Mutating a nanobody against a response regulatory domain

The target is a response regulatory domain-containing protein from the Patescibacteria group.

Target sequence: MGAKKTASRKEGKGGANTLVLVVEDDKFLRDLMVQKLKREGFAVDEAMDGEEALKHAKEITPSIILLDLILPGIDGFEVLRQLKAEAKNANVPVIILSNLGQREDIEKGMSLGAADFLIKAHFTPGEIVAKVKSIVGG

Starting nanobody, numbered sequentially along the chain: QVQLQESGGGLVQAGGSLRLSCAASGYKFSKLVFGWYRQAPGKEREFVAAILTDGGTLYADSVKGRFTISRDNAKNTVYLQMNSLKPEDTAVYYCAALDPGYFATTYWGQGTQVTVSS

Modelled complex:
Amino acid sequence: MGAKKTASRKEGKGGANTLVLVVEDDKFLRDLMVQKLKREGFAVDEAMDGEEALKHAKEITPSIILLDLILPGIDGFEVLRQLKAEAKNANVPVIILSNLGQREDIEKGMSLGAADFLIKAHFTPGEIVAKVKSIVGG
Amino acid sequence: QVQLQESGGGLVQAGGSLRLSCAASGYKFSKLVFGWYRQAPGKEREFVAAILTDGGTLYADSVKGRFTISRDNAKNTVYLQMNSLKPEDTAVYYCAALDPGYFATTYWGQGTQVTVSS
């Protein structure tokens, strides 16, 4: 019985009011993103596939979503489309995280309403935080 | 294809130190992100530490200040120096390697047992 998830942090270190949903099926990569975000003071929720991501976004409205394009089951483009089709999520910014750097993938993601696009292979601690902060403003 | 072999586990008294090694073979050692995970009986595998390709490190709160991850690209080896060990550190420790390429793939080692006696 672990289906229900609540924000795990009641008390923040600067910026903890901001809930980030991380959608990534690879455990190590997901844990890296979660650990870095928590170090920077964000509350973090996570999803391992597209179906879980859509469920979490229905239950809790995150401030921002980091969304992998390559997911088992429903792929990341379809997740993005469904998120933006729901009124409560239409204004939730989504940053695409992808190893795909092709122009067509970037264009498709942006046309579906993504706020930005990050290449996973170039993770720096400051870059992810800066993008999140630049979009959510706190 | 990356293969990982952990070593250096064993029995140690609380307060003691142990150094784990993870020998990596295969492709692109310097391009991989490495981490250590641990799994106690009946628990899920939990994150311990990671070292990025640029040398940056991340640690779980429970080990910060006590454990140090490092890498030696010349020897294709990743290390976990564990100091001030506690009985709650008892677990099987797994090395993980992440190829951050097009289809990010994590490779796992077979694990090495660390037992901390009181």

Every structure here is modeled, and every verdict on binding is a prediction from the modeled interface, not a measurement.

The first variant changes the binder's L to Q at position 58, A to I at 97 and P to W at 100. L58 rests against target R39, while A97 and P100 graze target F28 and A121, respectively. Predicted binding to the target drops sharply. No reliable pose emerges, so contacts cannot explain the loss, and the starting design remains the incumbent.

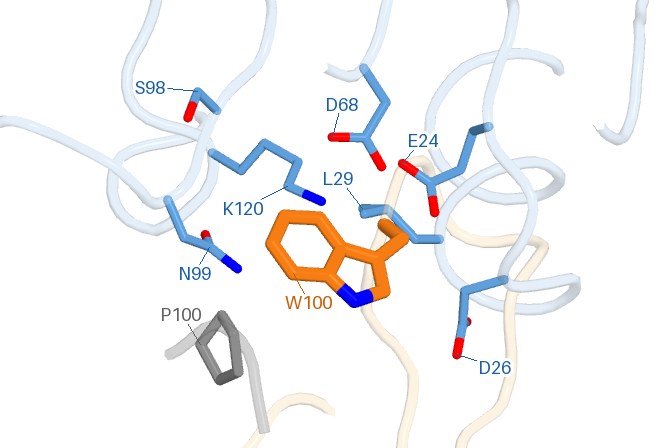
P to W at 100, overlaid on the earlier pose near target D26, N99 and K120, with the old side chain gray, the new one orange and target residues blue. Only one of the repeated predictions is pictured each time, with dashes for its possible hydrogen bonds; the discussion ignores those that don't recur across predictions.

The second variant changes L to Y at position 58, P to E at 100 and F to L at 103. The old residues meet target R39, A121 (faintly) and I70, respectively. Predicted affinity is improved, and this becomes the incumbent. The binder shifts and gives up its backbone hydrogen bonds to target N99. Y58 now lies along target Q35, K36 and R39, hydrogen bonding to K36, while E100 meets target T124 and P125, and L103 meets target K120 and P125. The broad tyrosine ring plausibly suits those long helical side chains, though no mutation is tested alone.

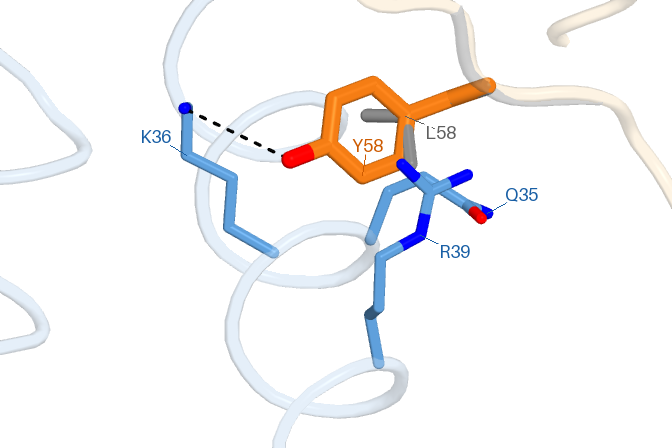
L to Y at 58 beside target Q35, K36 and R39, with the old binder overlaid on the new pose.

Next come Y to R at position 102, T to K at 105 and T to S at 106, all in CDR3. Y102 touches target A121, T105 has no steady partner, and T106 hydrogen bonds to target D26 and touches target F28. Modeled binding improves, and all three mutations are carried forward. S106 keeps the threonine's contacts and adds a backbone hydrogen bond to target D26, while R102 and K105 make only glancing contacts. Target K36 trades its hydrogen bond with binder Y58 for a salt bridge with binder E100. A better seating of the loop against target D26 may contribute.

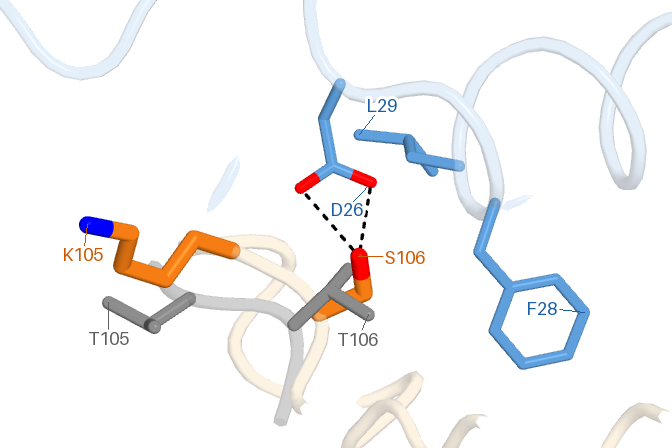
T to S at 106 and T to K at 105, with target D26, F28 and L29.

The fourth variant changes V to F at position 33 and K to R at 105. V33 sits against target F28, and K105 brushes target D26. The modeled complex seems about as tightly bound, so the incumbent stays. F33 extends to target L32 and P125, and R105 forms a salt bridge with target D25, but binder E100 loses target K36 and P125. Gains and losses may cancel.

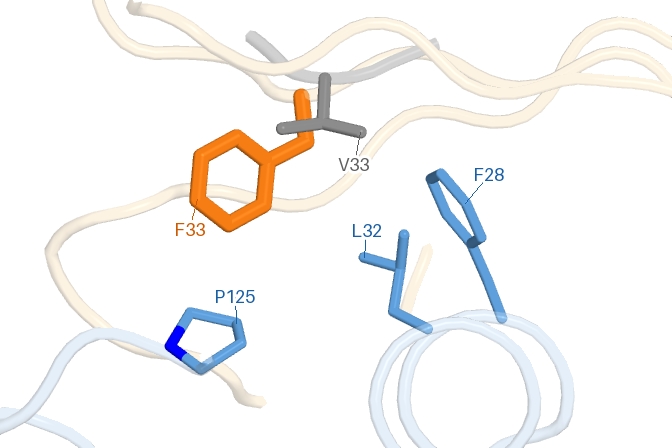
V to F at 33, with target F28, L32 and P125.

V to F at position 33 returns, with A to Y at 50 and L to V at 103. V33 and A50 both touch target F28, and L103 nestles among target L29, K120, T124 and P125. Predicted binding drops steeply. Both new rings reach target F28 and L32, and V103 keeps the leucine's partners, but binder F47, L52 and T57 lose contacts with target D31, K36 and R39, respectively. Two added rings may crowd that helix away from the binder.

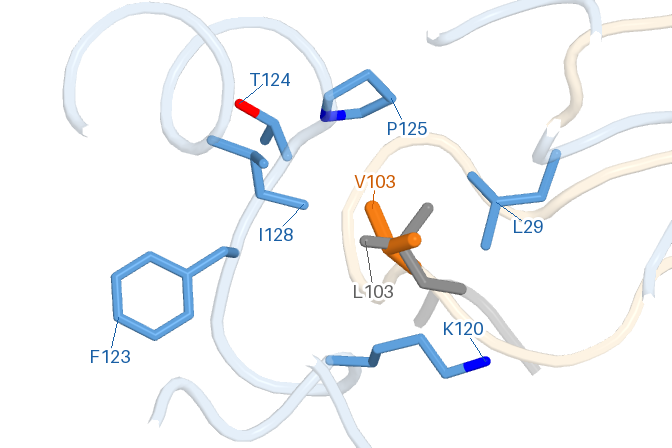
L to V at 103, with target L29, K120, T124 and P125.

The sixth variant changes A to F at position 50, Y to L at 58 and G to Y at 101. A50 touches target F28, Y58 spans target Q35, K36 and R39, and G101 grazes target A121. Computed affinity is compromised. F50 adds target D31 and L32, and Y101 finds target H122, F123 and T124. However, L58 misses target Q35, binder F47 loses target D31, and binder E100 loses its salt bridge. Again, a ring at 50 may displace useful contacts.

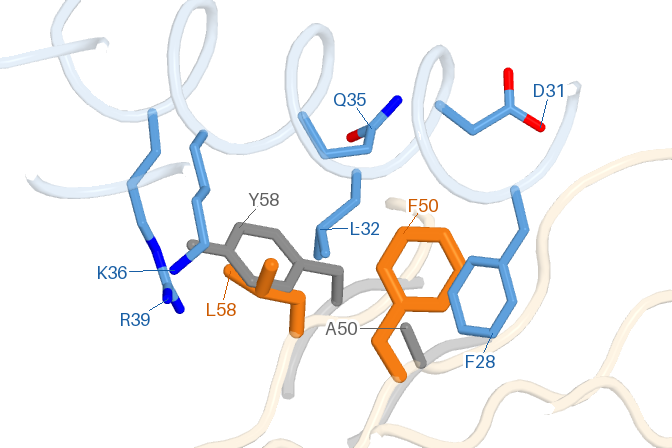
Y to L at 58 and A to F at 50, with target F28, D31, Q35 and R39.

Now take F to L at position 34, Y to N at 58 and L to V at 98. F34 skims target F28, Y58 lies along the target helix, and L98 presses on target F28 and L29. Predicted binding worsens greatly. N58 hydrogen bonds to target Q35 and R39, and L34 and V98 keep the old partners, but binder R45, F47 and L52 each lose a contact. Hydrogen bonds from a small side chain may be a poor substitute for the ring's packing.

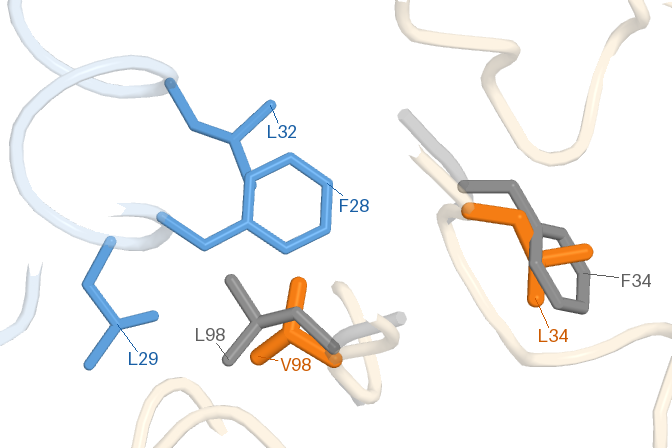
L to V at 98 and F to L at 34, with target F28, L29 and L32.

The eighth variant changes G to D at position 55, E to A at 100 and K to S at 105. G55 has no steady partner, E100 pairs with target K36 and touches target P125, and K105 brushes target D26. The modeled complex seems more loosely bound. Neither D55 nor A100 holds a target contact, and S105 remains marginal. Removing the glutamate is a plausible cause, although it is not isolated.

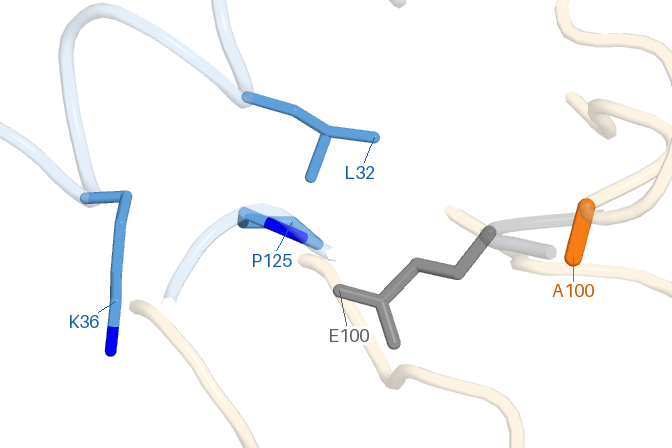
E to A at 100, with target L32, K36 and P125.

The ninth variant changes V to A at position 33, L to I at 52 and R to K at 102. V33 touches target F28, L52 touches target K36, and R102 skims target N99, K120 and A121. Predicted binding stays roughly level, and the incumbent is kept. A33 makes only faint contact and K102 behaves like the arginine, while binder I52 and Y58 pick up target L32, perhaps compensating. The salt bridge from binder E100 disappears, which suggests it is dispensable.

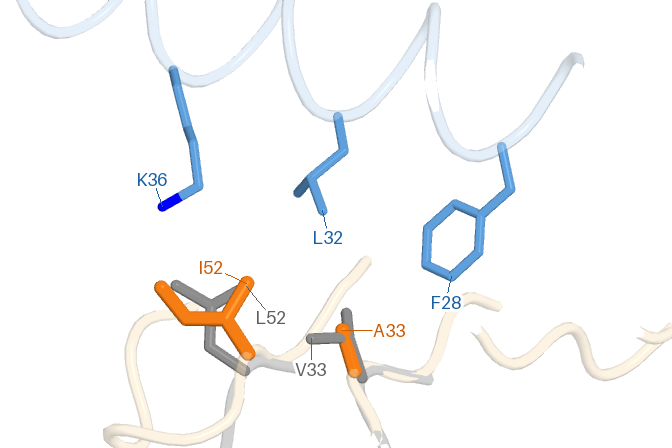
L to I at 52 and V to A at 33, with target F28, L32 and K36.

Next are V to I at position 33 and A to G at 104. V33 rests on target F28, and A104 grazes target N99. Predicted affinity is improved, making this the incumbent. I33 covers target F28, L32 and P125, and G104 lightly meets target D26, L29 and N99. Binder L52 moves from target K36 to L32, and binder E100 lets go of target K36 and P125. Isoleucine may fill a hydrophobic gap, but phenylalanine reaches the same residues without a net gain, so side-chain shape or the flexible glycine may matter.

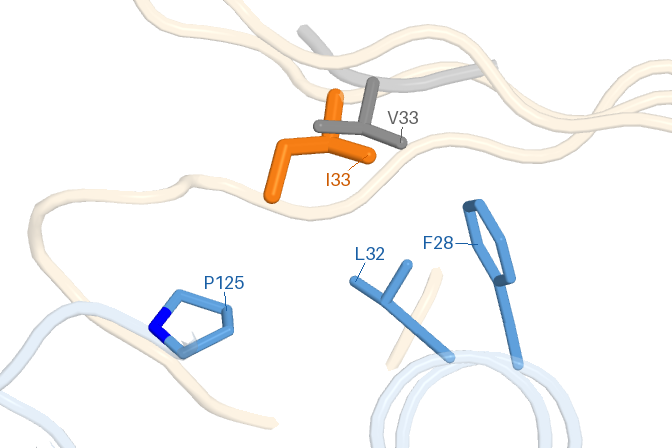
V to I at 33, with target F28, L32 and P125.

The eleventh variant changes G to I at position 35, R to L at 102 and L to N at 103. G35 grazes target F28, and R102 now rests on target A121. L103 contacts target L29, K120 and P125, with a backbone hydrogen bond to target N99. Computed binding worsens severely, and no dependable pose is found. Crowding at 35 and a polar amide in the leucine's largely nonpolar site are both possible causes.

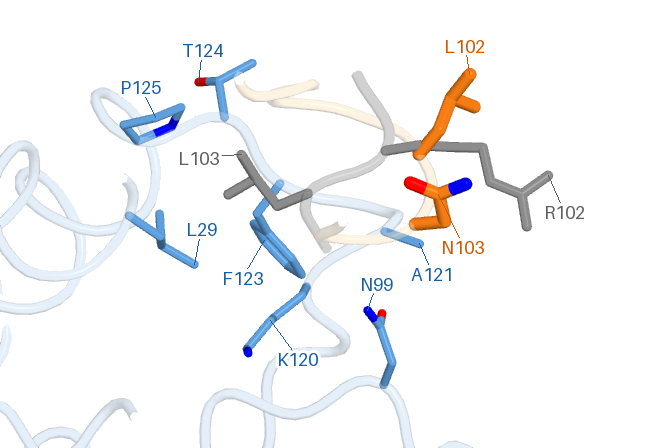
L to N at 103 and R to L at 102, overlaid on the earlier pose near target L29, K120, A121 and P125.

The twelfth variant changes L to E at position 52, G to D at 101 and K to S at 105. L52 touches target L32, while G101 and K105 brush target A121 and D26, respectively. The modeled complex seems about as tightly bound, and the incumbent stands. E52 forms a salt bridge with target K36, D101 and S105 stay peripheral, and binder I33 loses target F28. The new charge pair may offset lost packing.

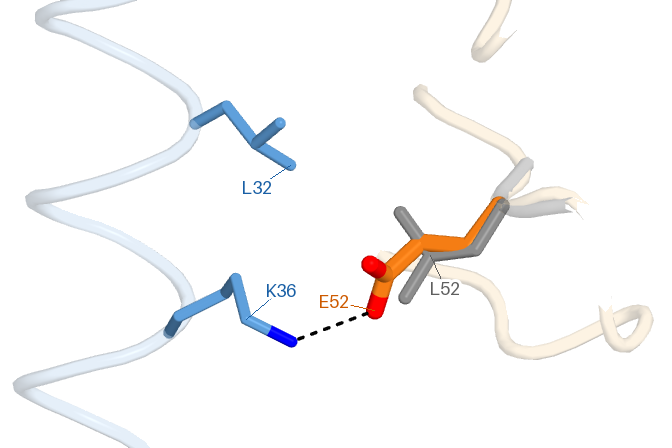
L to E at 52, with target L32 and K36.

Now D to F at position 99 joins E to A at 100 and K to S at 105. Binder D99 has no steady partner, E100 leans on target T124, and K105 grazes target D26. Predicted binding drops. F99 finds no partner either, and A100 and S105 make only faint contacts. Both variants with alanine at 100 lose ground, whereas serine at 105 also appears in a neutral one, which hints that the glutamate is useful even without its salt bridge.

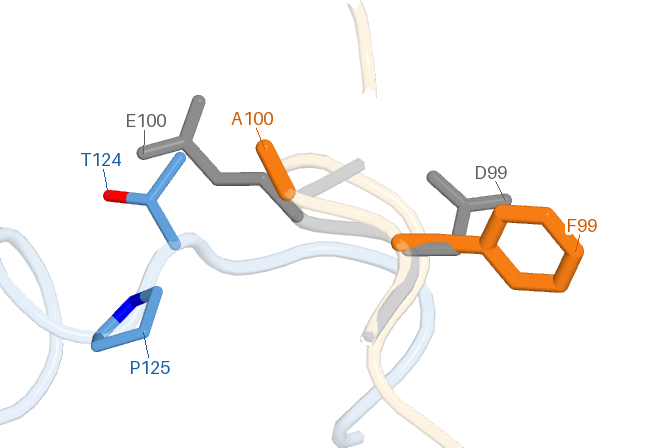
E to A at 100 and D to F at 99, with target T124 and P125.

The fourteenth variant changes G to F at position 35, Y to H at 58 and G to Y at 104. G35 lies close to target F28, Y58 covers target Q35, K36 and R39, and G104 skims target D26, L29 and N99. Expected affinity is badly compromised. There is no trustworthy pose to interpret, though rings may simply not fit where the glycines sit.

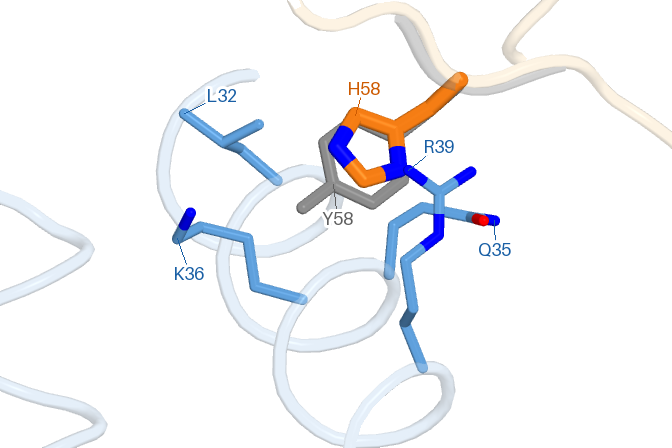
Y to H at 58, overlaid on the earlier pose near target Q35, K36 and R39.

The next variant changes Y to D at position 58, Y to Q at 59 and L to T at 103. Y58 covers the target helix, Y59 grazes target Q35, and L103 sits among target L29, K120 and P125. Modeled binding worsens greatly. D58 forms a salt bridge with target R39, and Q59 makes backbone hydrogen bonds to target Q35 and R39. Yet T103 only brushes target N99, and binder I33 and F47 lose contacts. The polar gains apparently cannot replace the packing.

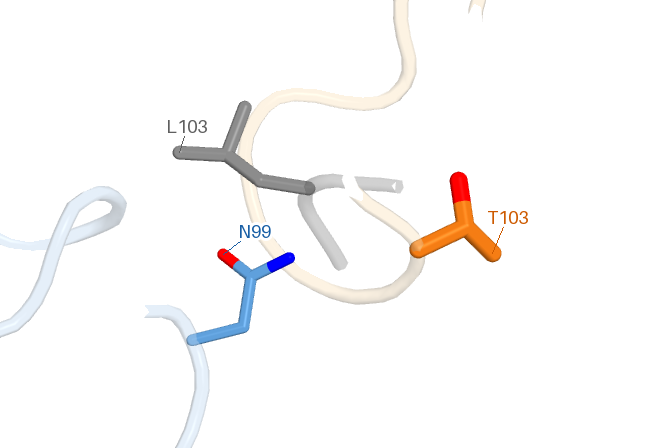
L to T at 103 near target N99, with the old binder overlaid on the new pose.

The sixteenth variant changes G to S at position 35, Y to Q at 59 and L to A at 103. G35 and Y59 lightly touch target F28 and Q35, respectively, and L103 bridges target L29, K120 and P125. The modeled complex seems far more loosely bound. S35 presses on target F28, but Q59 has no steady partner, A103 merely grazes target N99, and binder I33, Y37 and F47 each lose a contact. Shortening the leucine is again a likely contributor.

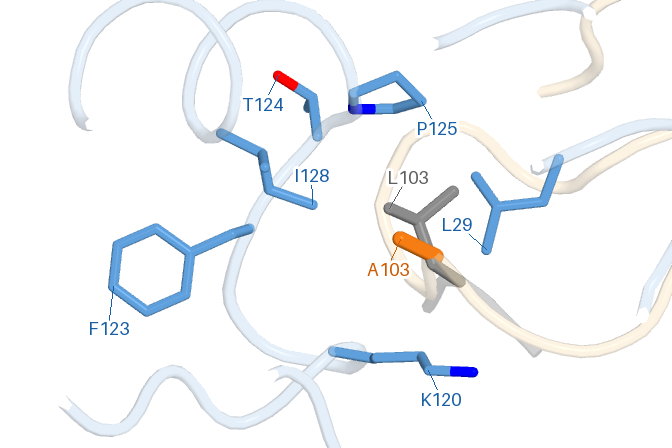
L to A at 103, with target L29, K120 and P125.

Now consider I to V at position 33 and S to I at 106. I33 covers target F28, L32 and P125, while S106 hydrogen bonds to target D26 and touches target F28. Predicted binding drops sharply, with no reliable pose. Since earlier incumbents tolerate valine at 33, suspicion falls on I106, which is bulkier than serine and has no hydroxyl to offer the aspartate.

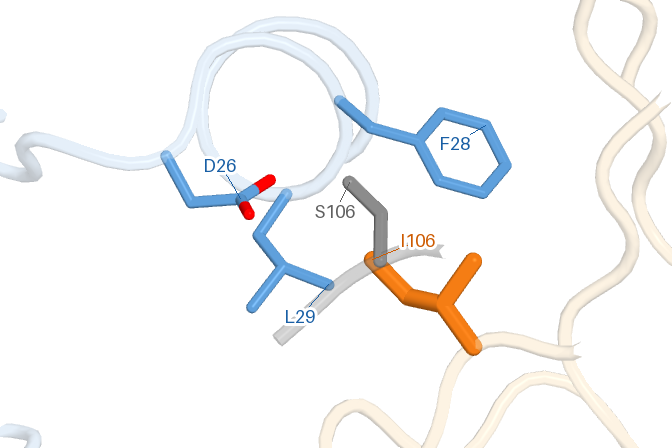
S to I at 106, with target D26, F28 and L29.

The eighteenth variant changes F to D at position 34, A to P at 97 and E to T at 100. F34 and A97 skim target F28, and E100 rests on target T124. Computed affinity is severely compromised, and the pose is too uncertain to explain why. A charge at a normally buried position and a proline in a strand might disturb the nanobody's own fold.

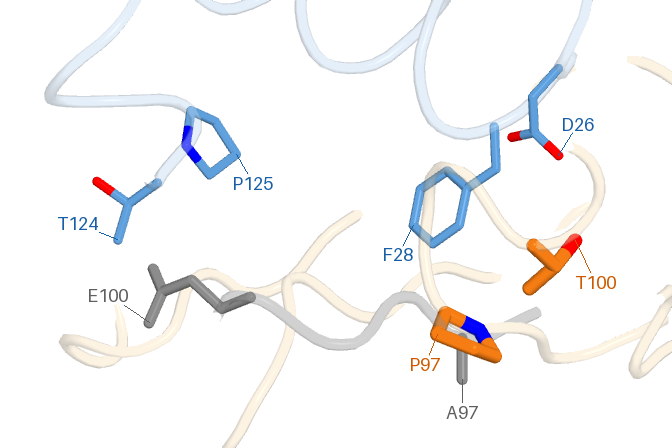
E to T at 100 and A to P at 97, overlaid on the earlier pose near target F28, T124 and P125.

The best design overall is the tenth variant, predicted to bind far better than the start. It carries I33, Y58, E100, R102, L103, G104, K105 and S106.

Its sequence: QVQLQESGGGLVQAGGSLRLSCAASGYKFSKLIFGWYRQAPGKEREFVAAILTDGGTYYADSVKGRFTISRDNAKNTVYLQMNSLKPEDTAVYYCAALDEGRLGKSYWGQGTQVTVSS

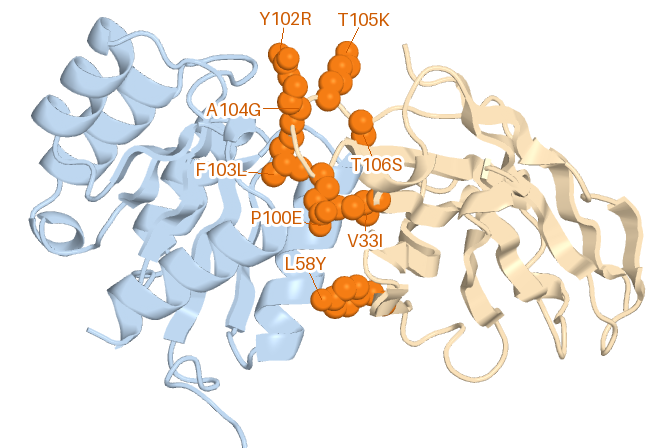
The whole final complex, with the target pale blue, the binder pale orange and side chains that differ from the start as orange spheres.

The predictions favor a binder that surrounds target F28 with modest hydrophobic side chains, here I33, A50, A96 and L98. Binder Y37 and F47 hold the same helix around target D31, and binder R45 and T57 add backbone hydrogen bonds to target K27 and R39. The favored designs have tyrosine at 58 along target Q35, K36 and R39, leucine at 103 among target L29, K120 and P125, and a small hydroxyl side chain at 106 for target D26. Glutamate at 100 seems worth keeping, while binder positions 52, 102 and 105 tolerate some change.

Because the mutations come in groups, the warnings are inferences. The predictions disfavor rings at binder position 50, added bulk at 35, shorter or polar residues at 103, isoleucine at 106, and trading the packing at 58 and 103 for extra hydrogen bonds or salt bridges.